Designing a minibinder against an isochorismatase-like protein

The target is an isochorismatase-like domain-containing protein from Mycobacteriales.

Target sequence: MTEYIYDPCGVVEVEALPMAPRVSSLLGLRLGVLSNTKWNAAKLLRATVRELADQGHTFASVTYYDKHHFSSDANAELISQIAAENDVGLTAIGDCGSCCSACVNDAVRLEEAGLPTVVIVTTEFEQEARLQRESRGMAGLEPAVATHPISSLTLEQLDGRAAEIAPQALRIWC

Starting binder sequence: GFEELEKFLDLVVEEGAGMSKKEFKKWFKKQLDKRIKDKEYRKVMKANPDDYWEDVLEYKKAQ

Nothing here is measured in a laboratory; the structures and all changes in binding are a model's predictions.

What happens if we change the binder's aspartate 10 to valine, in helix 1? The replacement is predicted to diminish binding. Asp10 makes a hydrogen bond to the target's Trp39 and a salt bridge with its Lys43. Valine can make neither, which may be why this design cannot be placed reliably on the target. The starting sequence remains the running best.

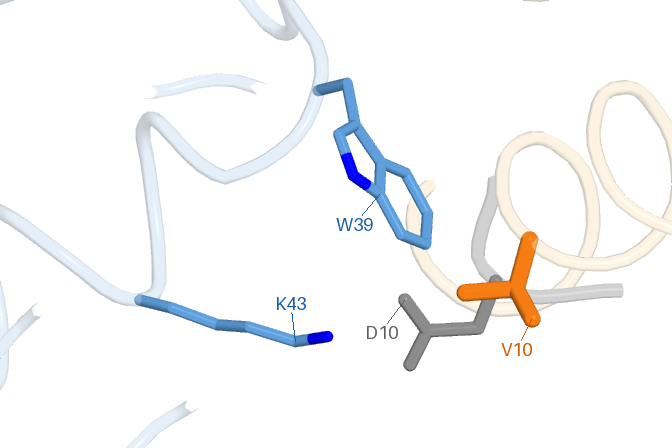
Aspartate 10 to valine, with the old side chain in gray, the new one in orange and the target's Trp39 and Lys43 in blue. These views use one predicted model apiece and draw its polar contacts as dashes; the discussion ignores those that don't recur across predictions.

What about tyrosine 41 to phenylalanine, in helix 3? Predicted binding is about the same, so tyrosine stays. Tyr41 hydrogen-bonds to the target's Asp66 and lies against Asp66, Lys67 and His68. Phenylalanine, lacking the hydroxyl, gives up Asp66, keeps the other two and reaches the target's Thr37. This suggests that the ring does much of the work.

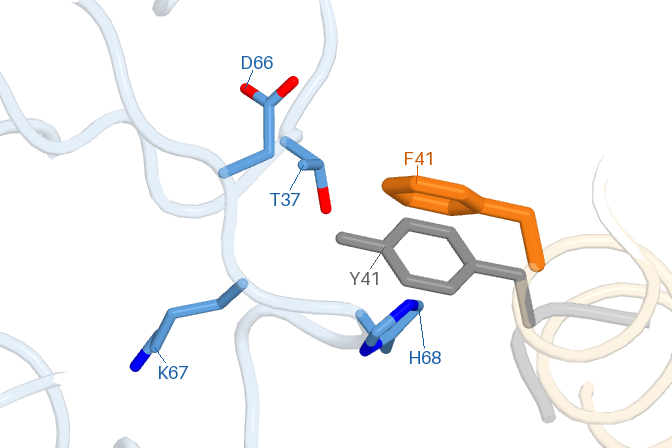
Tyrosine 41 to phenylalanine, with the target's Thr37, Asp66, Lys67 and His68.

How does aspartate 51 to asparagine, in helix 4, fare? This design is predicted to bind more weakly and is dropped. Asp51 hydrogen-bonds to the target's His69 and rests on its Phe70, whereas the variant has no dependable binding arrangement. The two side chains are similar in shape, so the charge or the second accepting oxygen probably matters.

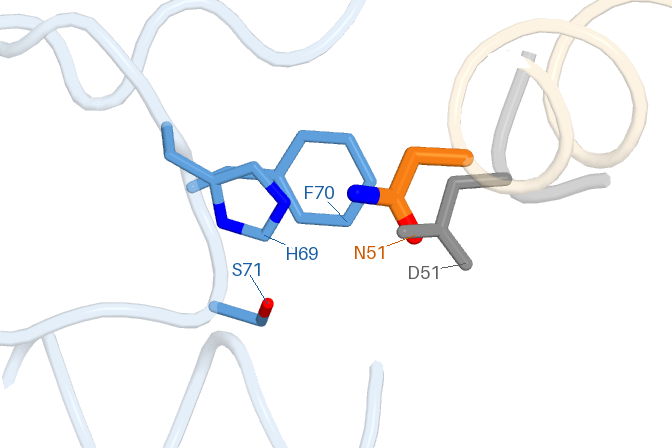
Aspartate 51 to asparagine, beside the target's His69, Phe70 and Ser71.

Suppose we change valine 13 to proline, in helix 1: what follows? The modelled interface deteriorates, and valine is retained. Val13 leans on the target's Trp39, and with proline the binder's placement becomes uncertain. Proline lacks the backbone hydrogen that helical bonding needs, so it may distort this stretch.

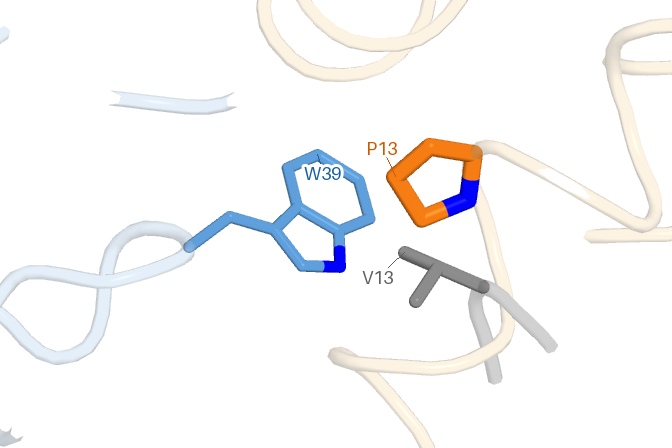
Valine 13 to proline, next to the target's Trp39.

What does aspartate 55 to tryptophan do in helix 4? It leaves predicted binding essentially unchanged and is not adopted. Asp55 forms a salt bridge with the target's Lys38 and touches its Trp39. Tryptophan trades the bridge for packing across the target's Lys38, Trp39 and Phe70, while the binder's Glu6 and Tyr41 lose some contacts. The gains and losses plausibly cancel.

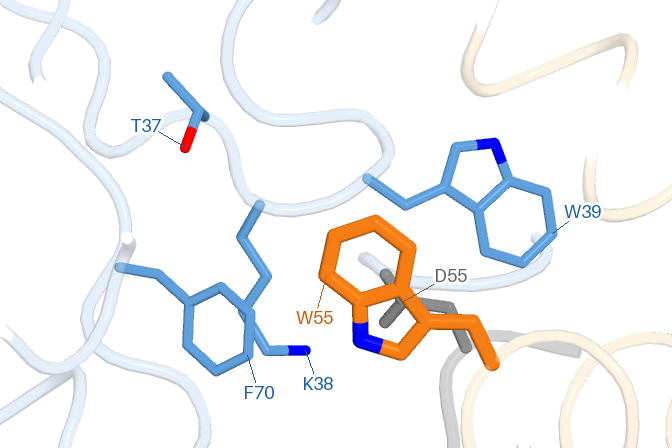
Aspartate 55 to tryptophan, among the target's Thr37, Lys38, Trp39 and Phe70.

And glutamate 58 to glycine, further along helix 4? This is predicted to boost binding greatly, and the design becomes the running best. Glu58 hydrogen-bonds to the target's Ser151, while glycine only grazes Ser151 and Ser152. However, the binder's Lys61 now meets the target's Ser152, and its Leu9 gains the target's Thr37. Removing the side chain may let the binder settle better against the serine loop, outweighing the lost bond.

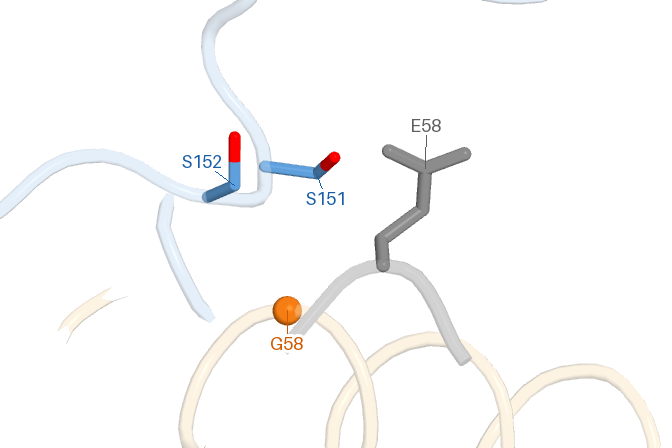
Glutamate 58 to glycine, facing the target's Ser151 and Ser152.

With Gly58 in place, what comes of changing both glutamate 54 to glycine and aspartate 55 to glutamine in helix 4? The pair is predicted to stabilize the complex, and both are carried forward. Position 54 has no lasting target contact before or after. Gln55 keeps the hydrogen bond that Asp55 now makes to the backbone of the target's Trp39, and its packing shifts from Trp39 to Lys38. Neither replacement can be credited alone.

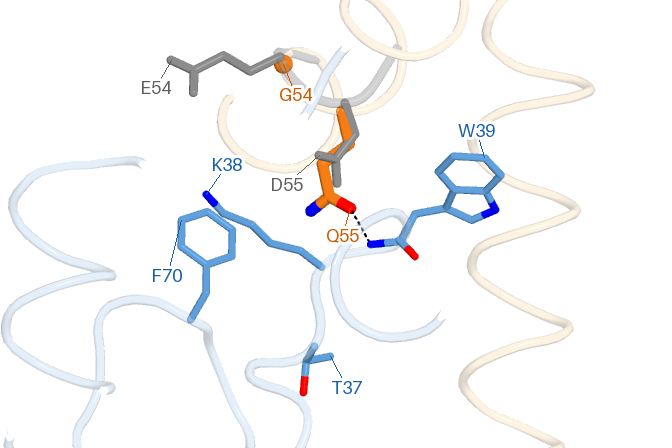
Aspartate 55 to glutamine and glutamate 54 to glycine, with the target's Thr37, Lys38, Trp39 and Phe70.

Back in helix 1, what is the effect of leucine 5 to proline? The design is predicted to bind far more weakly and is discarded. Leu5 sits against the target's Thr37 and Asp66, but proline scarcely reaches Asp66, and the binder's Glu6 and Tyr41 also lose contacts. A disturbed helix would explain why the damage spreads.

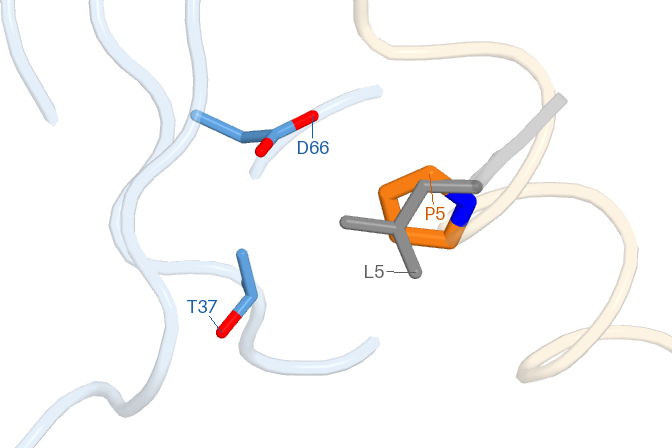
Leucine 5 to proline, near the target's Thr37 and Asp66.

Where does valine 44 to isoleucine, in helix 3, take us? It is predicted to destabilize the complex, so valine stays. Both side chains rest on the target's His68 and His69, and the contacts do not explain the difference.

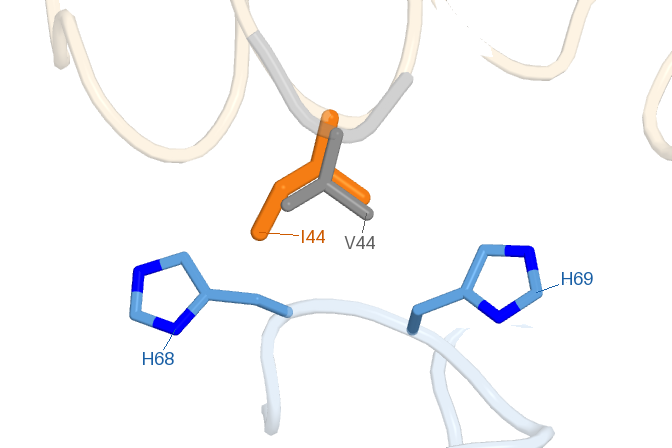
Valine 44 to isoleucine, against the target's His68 and His69.

How about phenylalanine 2 to methionine, at the start of helix 1? The modelled interface deteriorates sharply, and the running best stands. Phe2 nestles among the target's Ser35, Ala42, Tyr64, Tyr65 and Asp66. Methionine keeps the first three and hydrogen-bonds to Asp66 through its backbone, but loses Tyr65, while the binder's Leu5, Tyr41 and Lys61 also shed contacts. A long, flexible chain may seat this end of the helix less well.

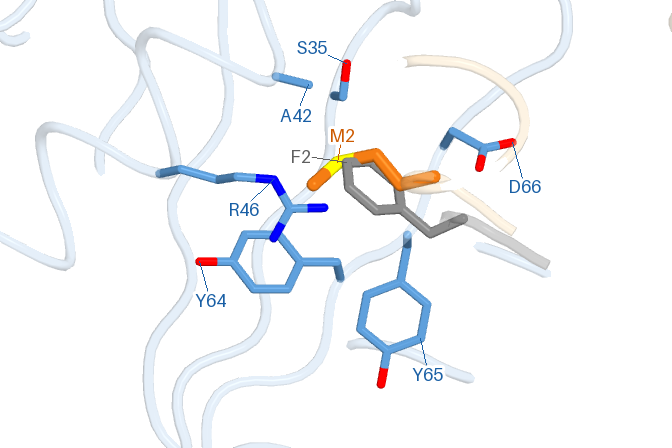
Phenylalanine 2 to methionine, among the target's Ser35, Ala42, Arg46, Tyr64, Tyr65 and Asp66.

What if we change glycine 58 to alanine, in helix 4? The replacement is predicted to diminish binding greatly, so glycine is kept. Alanine presses on the target's Ser151, which glycine only brushes, and the binder's Glu40 loses the target's His68. Since glutamate also does much worse than glycine, even a methyl group seems to get in the way here.

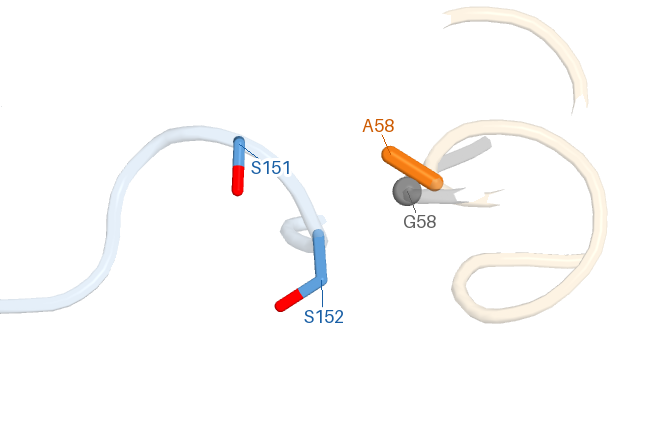
Glycine 58 to alanine, beside the target's Ser151 and Ser152.

What should we expect from aspartate 10 to glutamate, in helix 1? The design is predicted to bind much more weakly and is set aside. Glutamate preserves the salt bridge with the target's Lys43 but loses the hydrogen bond to its Trp39, and the binder's Glu6 loses its own bridge to Lys43. Taken with the valine result, this suggests that the site needs aspartate's short reach as well as its charge.

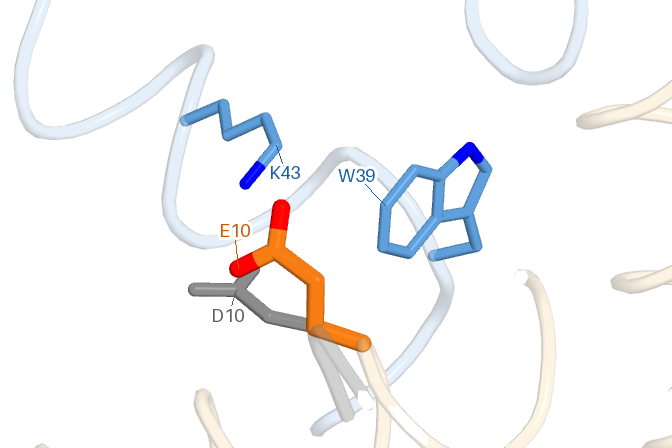
Aspartate 10 to glutamate, with the target's Trp39 and Lys43.

How do phenylalanine 2 to tyrosine in helix 1 and glutamine 55 to aspartate in helix 4 fare together? They are predicted to destabilize the complex severely, and neither is kept. In the running best, Phe2 lies against the target's strand from Tyr64 to Asp66, and Gln55 engages its Lys38 and Trp39. The variant yields no trustworthy arrangement to compare. The added hydroxyl, the restored charge or both could be responsible.

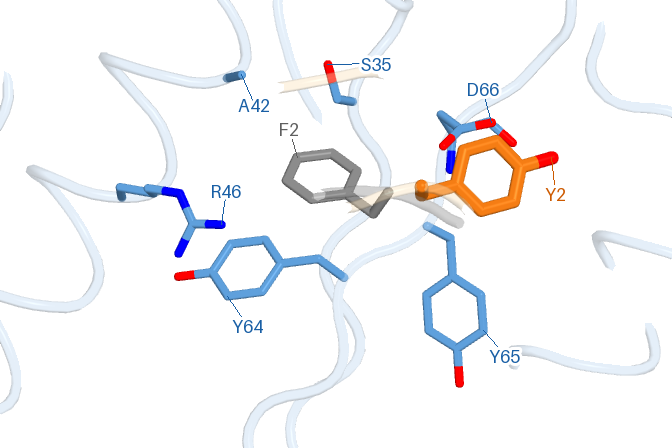
Phenylalanine 2 to tyrosine, overlaid on the earlier design's pose, with the target's Ser35, Ala42, Arg46 and Tyr64 to Asp66.

And leucine 9 to glutamine, in the middle of helix 1? Predicted binding diminishes steeply, and leucine stays. Leu9 covers the target's Thr37 and Trp39, while the variant cannot be positioned with confidence. A polar amide is probably a poor substitute for a hydrophobic side chain beside the tryptophan ring.

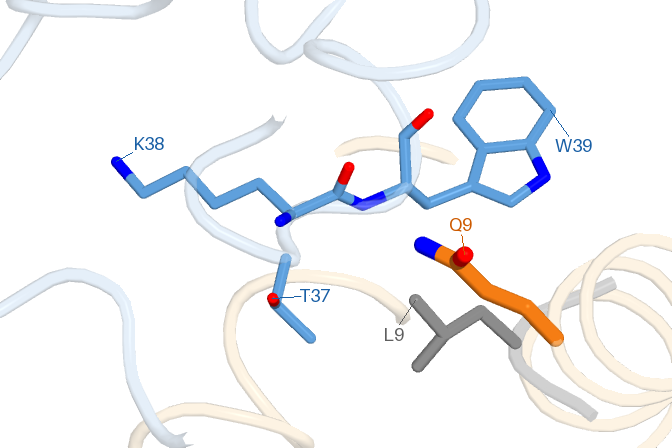
Leucine 9 to glutamine, superimposed on the earlier design's pose, with the target's Thr37, Lys38 and Trp39.

What follows from glutamate 3 to lysine, also in helix 1? This design is predicted to bind far more weakly and is dropped. Glu3 only skims the target's Arg46, yet with lysine no convincing complex emerges. So faint a contact hardly explains the loss, although repulsion between lysine and arginine may contribute.

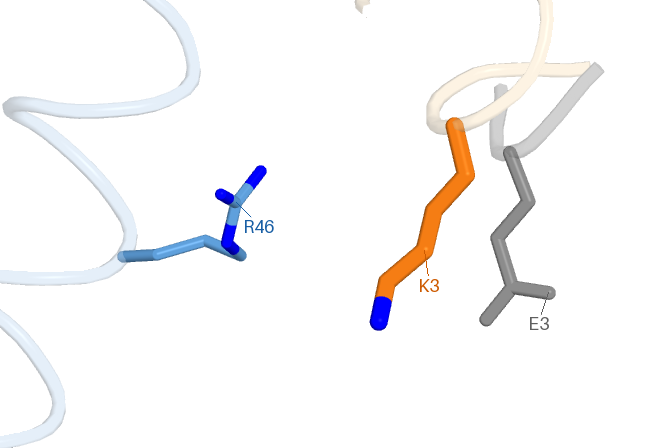
Glutamate 3 to lysine, near the target's Arg46.

What happens when phenylalanine 2 to leucine in helix 1 is combined with valine 44 to threonine in helix 3? The modelled interface deteriorates badly, and both are rejected. Phe2 fits beside the target's Ala42 and Tyr64, and Val44 lies on its His68 and His69, but where the variant sits is unclear. One replacement removes a ring and the other adds polarity at a packing site, and their effects cannot be separated.

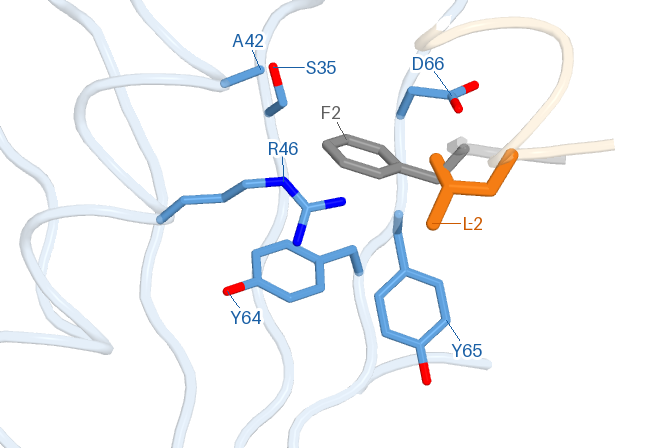
Phenylalanine 2 to leucine, laid over the earlier design's pose, with the target's Ser35, Ala42, Arg46 and Tyr64 to Asp66.

What does leucine 5 to arginine do in helix 1? The design is predicted to bind more tightly and becomes the running best. Leucine touches the target's Thr37 and Asp66. Arginine gives up Thr37 but stays against Asp66 and adds a salt bridge to it. The charge pairing likely accounts for the gain, and arginine, unlike proline, is comfortable in a helix.

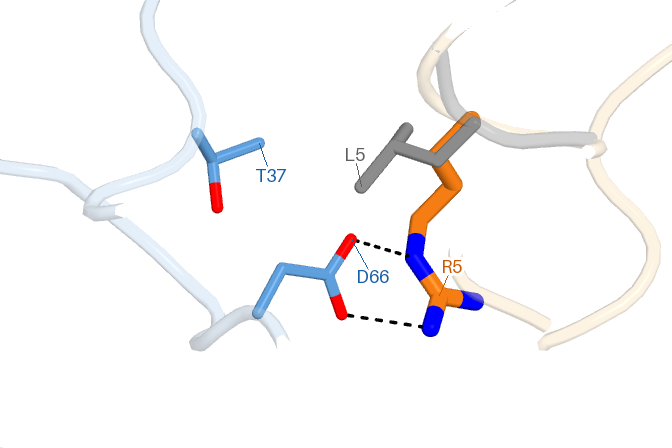
Leucine 5 to arginine, with the target's Thr37 and Asp66.

With Arg5 nearby, how does phenylalanine 2 to valine fare? Predicted binding holds roughly steady, and phenylalanine stays. Phe2 now contacts the target's Ala42, Tyr64 and Asp66, whereas valine contacts Tyr64, Tyr65 and Asp66, and the binder's Glu6 loses its bridge to the target's Lys43. A ring therefore seems dispensable in this design. Valine's compactness or support from Arg5 might explain the contrast with methionine.

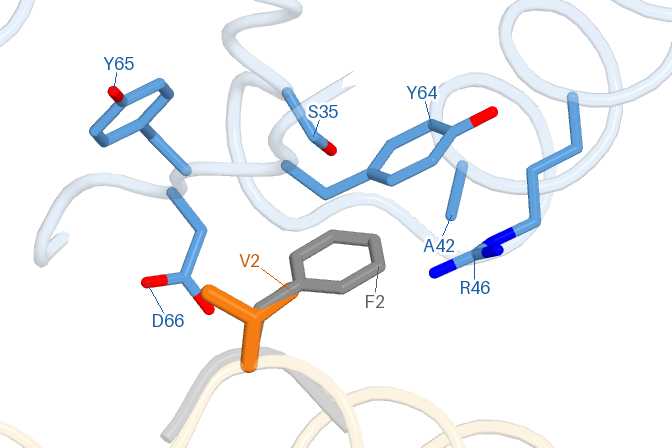
Phenylalanine 2 to valine, among the target's Ser35, Ala42, Arg46, Tyr64, Tyr65 and Asp66.

The best design overall carries leucine 5 to arginine, glutamate 54 to glycine, aspartate 55 to glutamine and glutamate 58 to glycine. It is predicted to bind far more tightly than the start, with a confidently modelled interface.

Final binder sequence: GFEEREKFLDLVVEEGAGMSKKEFKKWFKKQLDKRIKDKEYRKVMKANPDDYWGQVLGYKKAQ

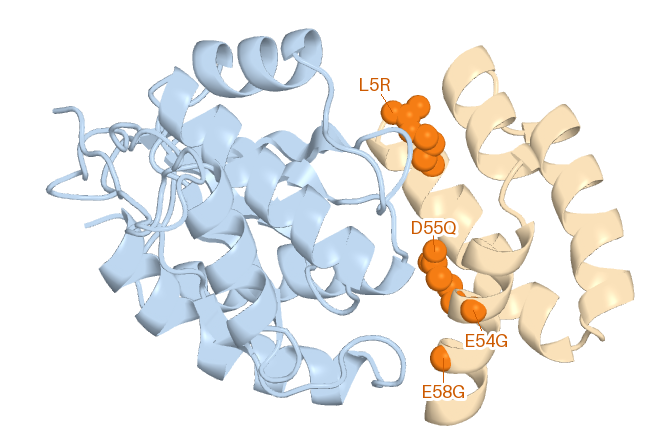
The whole final complex, with the target in pale blue, the binder in pale orange and the side chains that differ from the start as orange spheres.

So what does this target want from a binder? Around the target's Trp39, the predictions favor hydrophobic side chains at binder positions 9 and 13, and aspartate at 10 to reach both Trp39 and Lys43. They favor complementary charges, with the binder's Glu3 and Glu6 toward the target's Arg46 and its Arg5 against the target's Asp66. Along the target's stretch from Asp66 to Phe70, they favor an aromatic ring at binder position 41, valine at 44 and aspartate at 51. Binder position 2 takes phenylalanine, or valine when Arg5 is present, and 55 is fairly tolerant, with glutamine favored alongside Gly54. Opposite the target's Ser151, glycine at 58 is strongly preferred.

The predictions argue against proline in helix 1, methionine at 2, lysine at 3 and glutamine at 9. They also warn against trusting conservative replacements, since one extra carbon at 10, 44 or 58, or an amide for the acid at 51, is enough to weaken modelled binding.